Student: Which surface does this 88-residue minibinder cover on its target, an antibiotic biosynthesis monooxygenase family protein from Enterobacter cancerogenus?

Target: MIAVLFEAKADPAHQARYLQFAATLKPLLADVDGFIDIERFQSLTTDGKILSLSWWRDEDAVRSWKQNLCHKAAQAEGRESIFTCYRIRVAQVVREYSSETRGHTDV

Starting binder: SPEEEAAYSRRDSEEAMLLGLAIMMVVMRSFGSYSARSLRRSFRRLRRRASRLARRSKLRKSRRRFRRYRAALDEMIASLEAEIAAQQ

Predicted starting complex, target first:
Amino acid sequence: MIAVLFEAKADPAHQARYLQFAATLKPLLADVDGFIDIERFQSLTTDGKILSLSWWRDEDAVRSWKQNLCHKAAQAEGRESIFTCYRIRVAQVVREYSSETRGHTDV
Amino acid sequence: SPEEEAAYSRRDSEEAMLLGLAIMMVVMRSFGSYSARSLRRSFRRLRRRASRLARRSKLRKSRRRFRRYRAALDEMIASLEAEIAAQQ
Repeated sequence: MIAVLFEAKADPAHQARYLQFAATLKPLLADVDGFIDIERFQSLTTDGKILSLSWWRDEDAVRSWKQNLCHKAAQAEGRESIFTCYRIRVAQVVREYSSETRGHTDV
Repeated sequence: SPEEEAAYSRRDSEEAMLLGLAIMMVVMRSFGSYSARSLRRSFRRLRRRASRLARRSKLRKSRRRFRRYRAALDEMIASLEAEIAAQQ
């Protein structure tokens, strides 16, 4: 299971625009094979920072996307950087624990 | 053949995933300080990609999916055009 972590600086003045676009996007993600879930979080310590956390089952497609993104970013470096206000991490889940799983394990 | 159909399905699924992630990136930027004109440019580029995929895909299900991507992009572009017009 793969986690994709988008960190970006938010402008509160654009919250309505963002919420509208997020709602428009959601049905498209439901149709994507390998997409599991997405949730967005607001930083408690850094004003205006959000995290978009998405969960994916298919590592190969996400890995291929990362490779294509890095290539396109290098080609566009001299004109416009689309990454100046954010950071992306792609992570593989190594281990998972939950209170519900711990309860079932005890039975 | 079943093998050819499976190969088209895998390619179309990868393209849909890549397009969905690209749209998500622009949506994330829309909460930031990016201008409505800059966002519209990005969505228009993705709309052209969705149109190309809808036209060239061999599978009816995939063409329908890419047309749904295009319709959503049109909706977001129209919203940005209204914002741009209100600023003039």

Tutor: A mostly helical, hydrophobic surface that includes target F21, L25, L28 and W65, along with charged residues such as R17, D31 and K72. Every structure and binding outcome here is a computed prediction, not a measurement. Each candidate is compared with the parent, the best design so far.

Student: True or false: the E75A candidate and the parent bind about equally?

Tutor: True, as predicted. Binder E75, in helix 3, only grazes target T24, and alanine makes no lasting contact, so there seems little to lose. The parent stays.

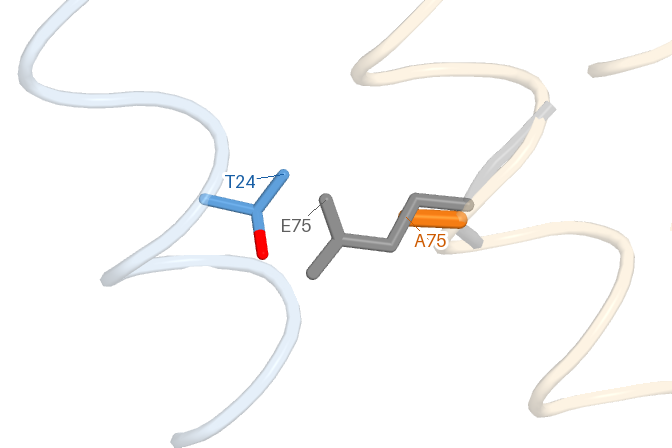
E75A beside target T24, with the old side chain gray, the new one orange and target residues blue. The close-ups each come from a single predicted structure, whose polar contacts are dashed; the text counts only contacts that most of the models share.

Student: Give me a call on R49Y: keep, cut or indifferent?

Tutor: Indifferent; predicted binding is flat, so the parent stays. Tyrosine removes a positive charge in helix 2 near target K72 but finds no steady partner, and binder M25 loses target L69. The repulsion may cost little to begin with.

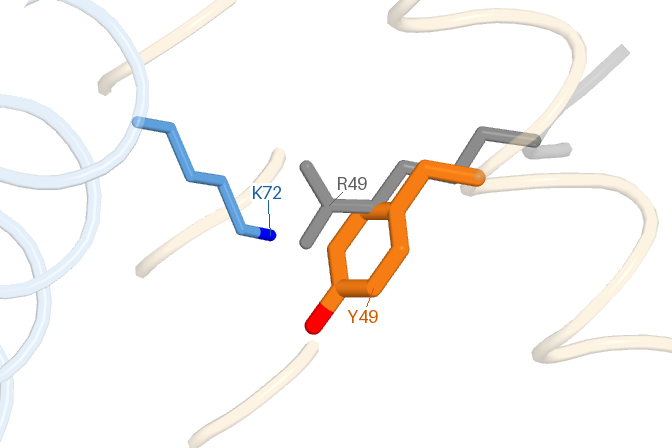
R49Y with target K72.

Student: Do L18M and S33N undermine what the parent does well?

Tutor: No, the candidate is predicted to keep pace, without replacing it. In helix 1, position 18 trades target W65 for S64 and N68. Loop position 33 remains marginal, with serine skimming target D11 and H14, and asparagine only D11.

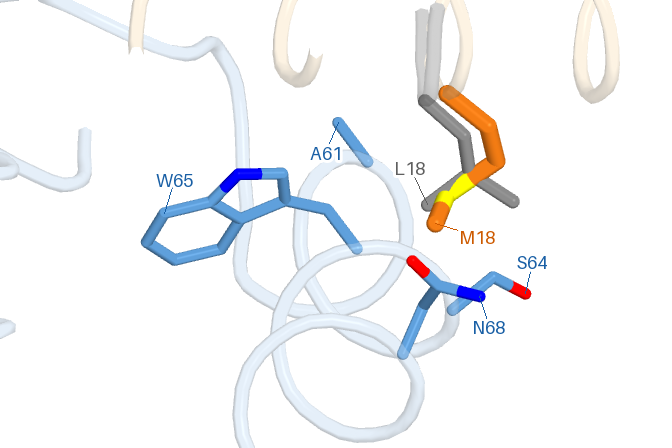
L18M among target A61, S64, W65 and N68.

Student: Would M17Q strengthen the binder's grip?

Tutor: No, modelled binding stays roughly where it was, and M17 remains. This helix 1 methionine rests on target W56 and A61. Glutamine meets target V32 and A61 and hydrogen-bonds to the backbone of D33 and A61, perhaps only offsetting the lost hydrophobic contact.

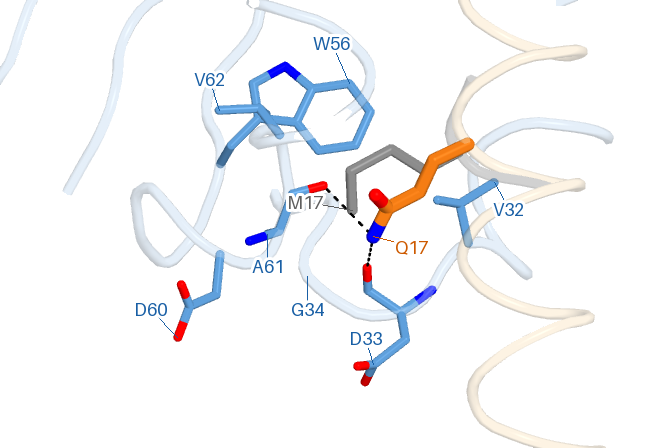
M17Q with nearby target residues, including V32, D33, W56 and A61.

Student: Is L21I with E83Y harmful or helpful?

Tutor: Neither; the pair is computed as roughly neutral and is left behind. In helix 1, isoleucine keeps target W65 but loses W56. In helix 3, tyrosine gives up a salt bridge to target R17. The binder shifts and its F31 reaches target K9, which might compensate.

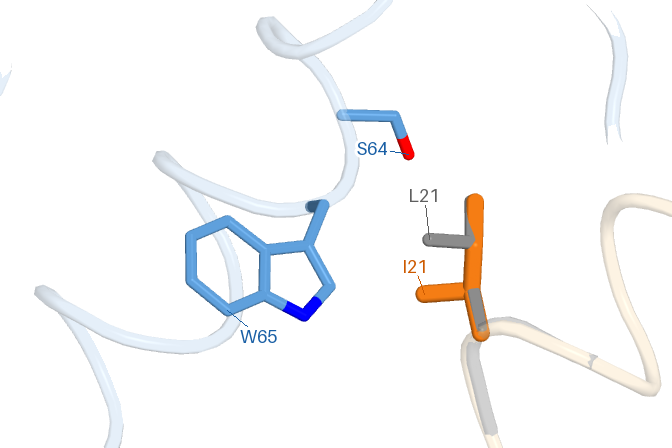
L21I near target S64 and W65, with the old binder overlaid on the new pose.

Student: Should I prioritize G20Y when choosing binders to make?

Tutor: Yes; predicted binding rises, and this becomes the parent. Glycine in helix 1 hardly reaches target L25 and L29, whereas tyrosine lies against L25, L28 and L29. Its ring plausibly covers a leucine patch that glycine leaves bare. The pose also moves: binder M17 gains target W65 and binder E75 settles onto target T24, while binder S30 loses its backbone hydrogen bond to target R17.

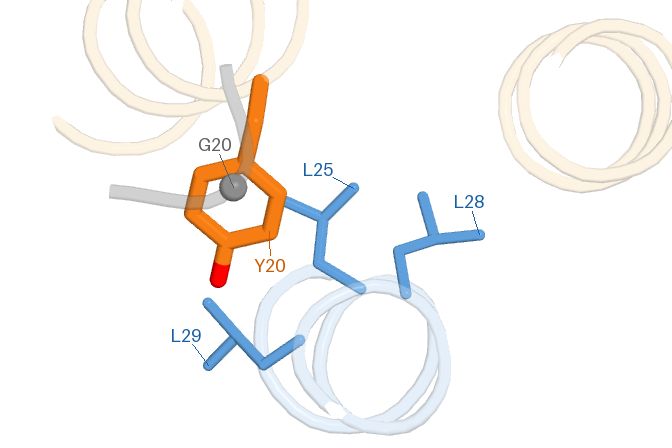
G20Y with target L25, L28 and L29.

Student: True or false: adding S38E leaves binding about the same?

Tutor: True, in the prediction, so the parent stands. Neither side chain holds the target from this helix 2 position. Some helix 1 contacts lapse, including binder M24 with target L25, at no evident cost.

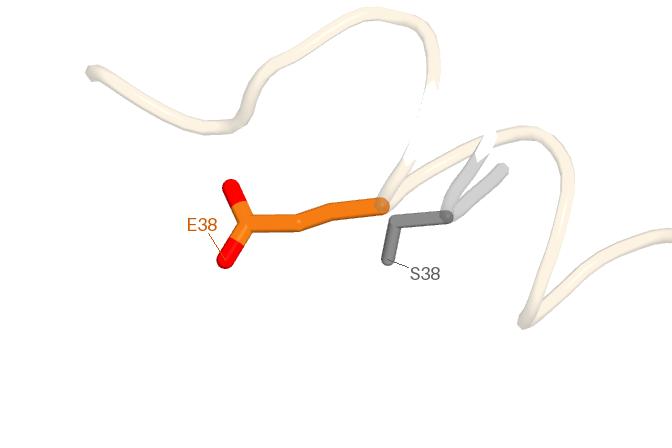
S38E, with no target residue close enough to draw.

Student: Keep, cut or indifferent on R29E with Y34W?

Tutor: Cut; predicted binding is far worse. Binder R29, in helix 1, forms a salt bridge with target E80. Glutamate loses it and only brushes target A76 and F83. In the loop, tryptophan gives up tyrosine's contact with target E80 and its backbone hydrogen bond to target R17. Reversing a charge near E80 is a plausible cause, but either mutation could be responsible.

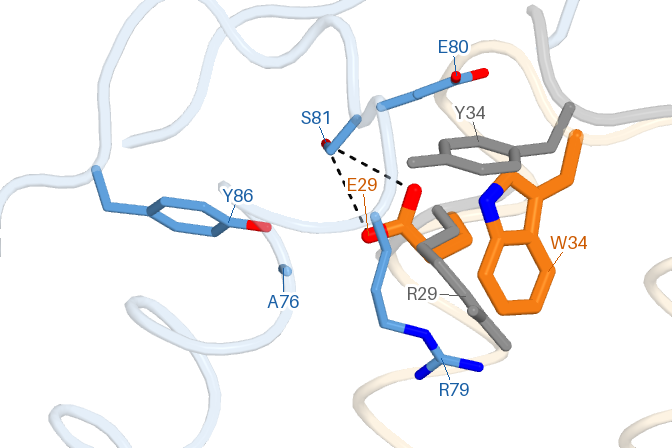
R29E and Y34W with target A76, R79, E80, S81 and Y86.

Student: Does F43I undermine the parent?

Tutor: No, it is expected to keep pace, though F43 stays. This helix 2 ring leans on target F21, and isoleucine lets that contact go. Binder M24 and V27 also lose target L25. Other binder residues around target F21 may make the ring dispensable.

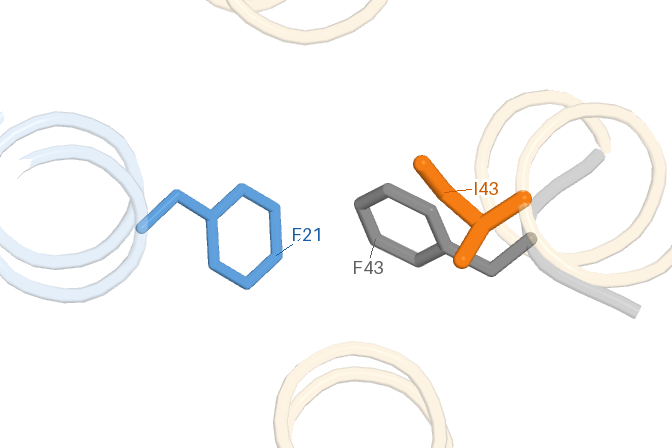
F43I beside target F21.

Student: Would F31G together with S38E tighten the grip?

Tutor: Yes, predicted binding strengthens, and both enter the parent. At the end of helix 1, glycine sheds the ring's contacts with target A10, Y18 and I50 but keeps the backbone hydrogen bond to D11. Binder E38, where serine has no partner, now forms a salt bridge with target R79, and binder M25 and M28 gain target F83. Since S38E alone is neutral, removing the ring may let the binder settle differently, but the gain could need both mutations.

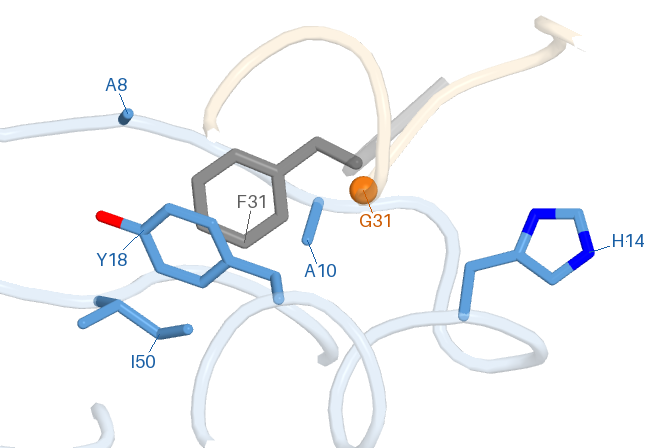
F31G with target A8, A10, H14, Y18 and I50.

Student: Is M25Y with E75N helpful or harmful to the complex?

Tutor: Harmful, by prediction, so both are dropped. In helix 1, methionine touches target L69, K72 and F83, while tyrosine touches K72, A76 and I82. Asparagine at 75 stays against target T24 but loses the hydrogen bond. A rigid ring may fit less well than flexible methionine, though the two effects cannot be separated.

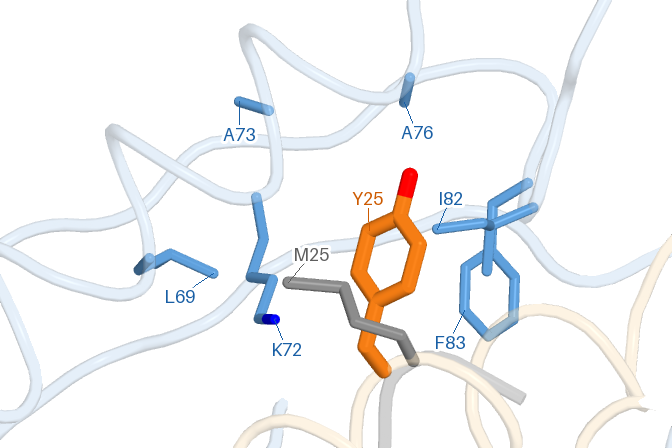
M25Y among target L69, K72, A73, A76, I82 and F83.

Student: Should Y69M be a priority?

Tutor: No; computed binding falls, and Y69 stays. Both side chains reach target L28 from helix 3. Elsewhere, binder Y34 gains target S81 and binder M25 loses target F83. The ring may cover the leucine better, but the contacts do not clearly explain the drop.

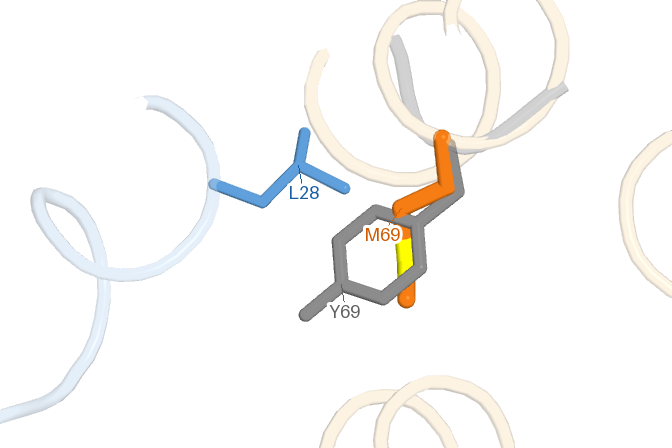
Y69M beside target L28.

Student: My claim is that the A22D candidate and the parent bind about equally. True or false?

Tutor: False; the candidate is predicted to bind better and becomes the parent. Alanine in helix 1 scarcely meets target K72, while aspartate forms a salt bridge with it. Pairing opposite charges probably explains the gain, even though binder M25 loses target F83.

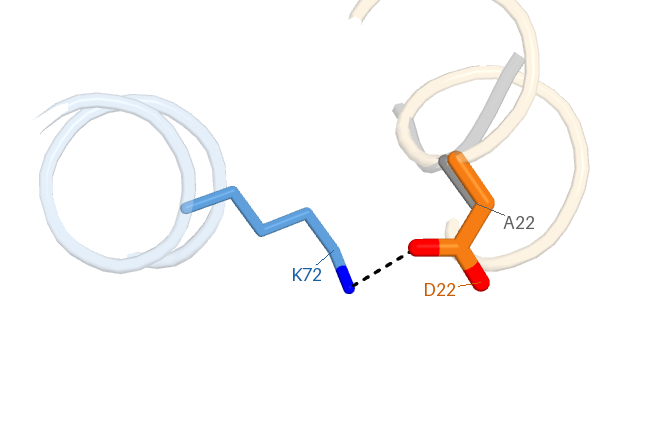
A22D with target K72.

Student: What is your call on E83L?

Tutor: Indifferent; modelled binding is flat, and E83 remains. Leucine loses the salt bridge from helix 3 to target R17, leaving only a glancing contact. Salt bridges seem to differ in worth, perhaps because water competes for some more than others.

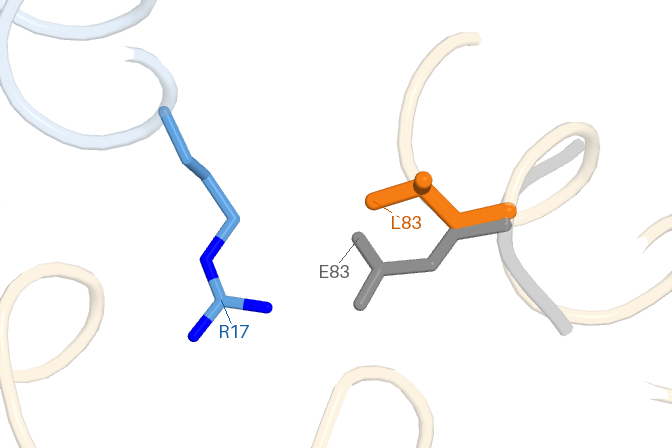
E83L with target R17.

Student: Do M25E and G31V undermine what the parent does well?

Tutor: Yes, predicted binding is far worse, so neither is kept. Glutamate turns methionine's contact with target K72 into a salt bridge. Valine meets target A10, H14, Y18 and I82, but the backbone hydrogen bond to D11 gives way to one with H14, and binder Y34 loses its bond to target R17. A charge may be costly among the hydrophobic neighbors of position 25, or branched valine may displace the helix end. Neither mutation is isolated here.

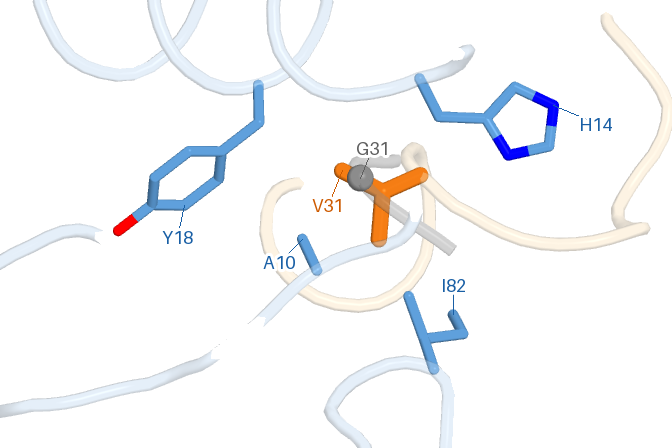
G31V among target A10, H14, Y18 and I82.

Student: Would E75H strengthen binding?

Tutor: No, predicted binding stays about level, and the parent stands. Histidine still rests on target T24 without glutamate's hydrogen bond, suggesting that the bond adds little.

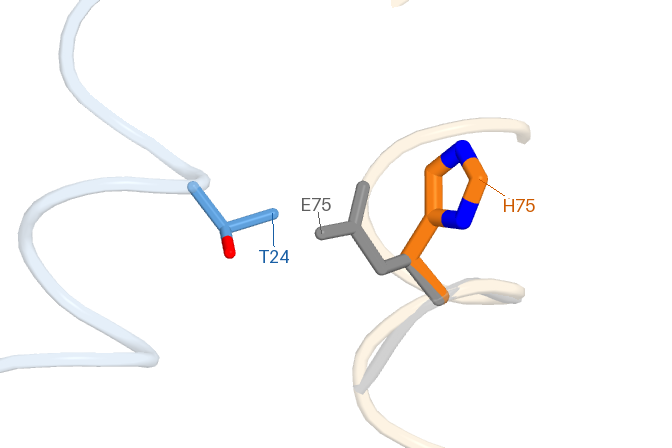
E75H beside target T24.

Student: Which design ranks best overall?

Tutor: The one carrying G20Y, A22D, F31G and S38E. It is predicted to bind far better than the start, with a confidently modelled interface.

Its sequence is: SPEEEAAYSRRDSEEAMLLYLDIMMVVMRSGGSYSARELRRSFRRLRRRASRLARRSKLRKSRRRFRRYRAALDEMIASLEAEIAAQQ

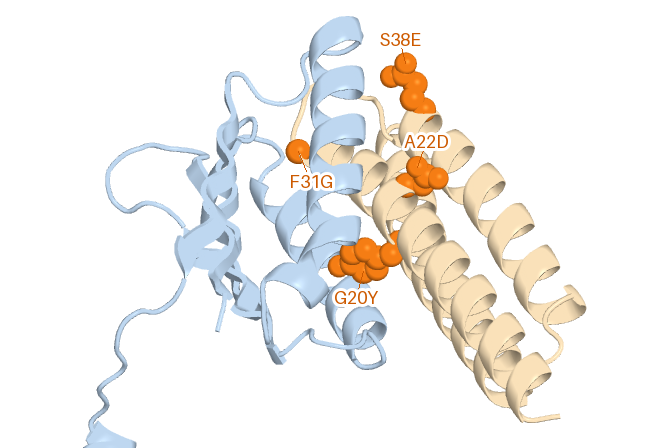
The whole final complex, with the target pale blue, the binder pale orange and side chains that differ from the start as orange spheres.

Student: So what does this target want from a binder?

Tutor: The predictions favor a hydrophobic helix 1 face supported by matched charges. Binder Y20 covers target L25, L28 and L29, and tyrosine beats methionine at binder 69, beside target L28. Binder M17 and L21 meet target W65, while binder V27, M76 and L80 surround target F21.

They also favor an acid at binder 22 for target K72, and glycine at binder 31, bonded through its backbone to target D11, in combination with binder E38. Keeping binder M25, Y34 and R29, the partner of target E80, looks prudent, though that evidence comes from paired mutations. Binder positions 43, 49, 75 and 83 tolerate the single mutations tried.

The predictions argue against combinations that reverse the charge at binder 29, put a ring or an acid at 25, or place valine at 31, even where new contacts appear.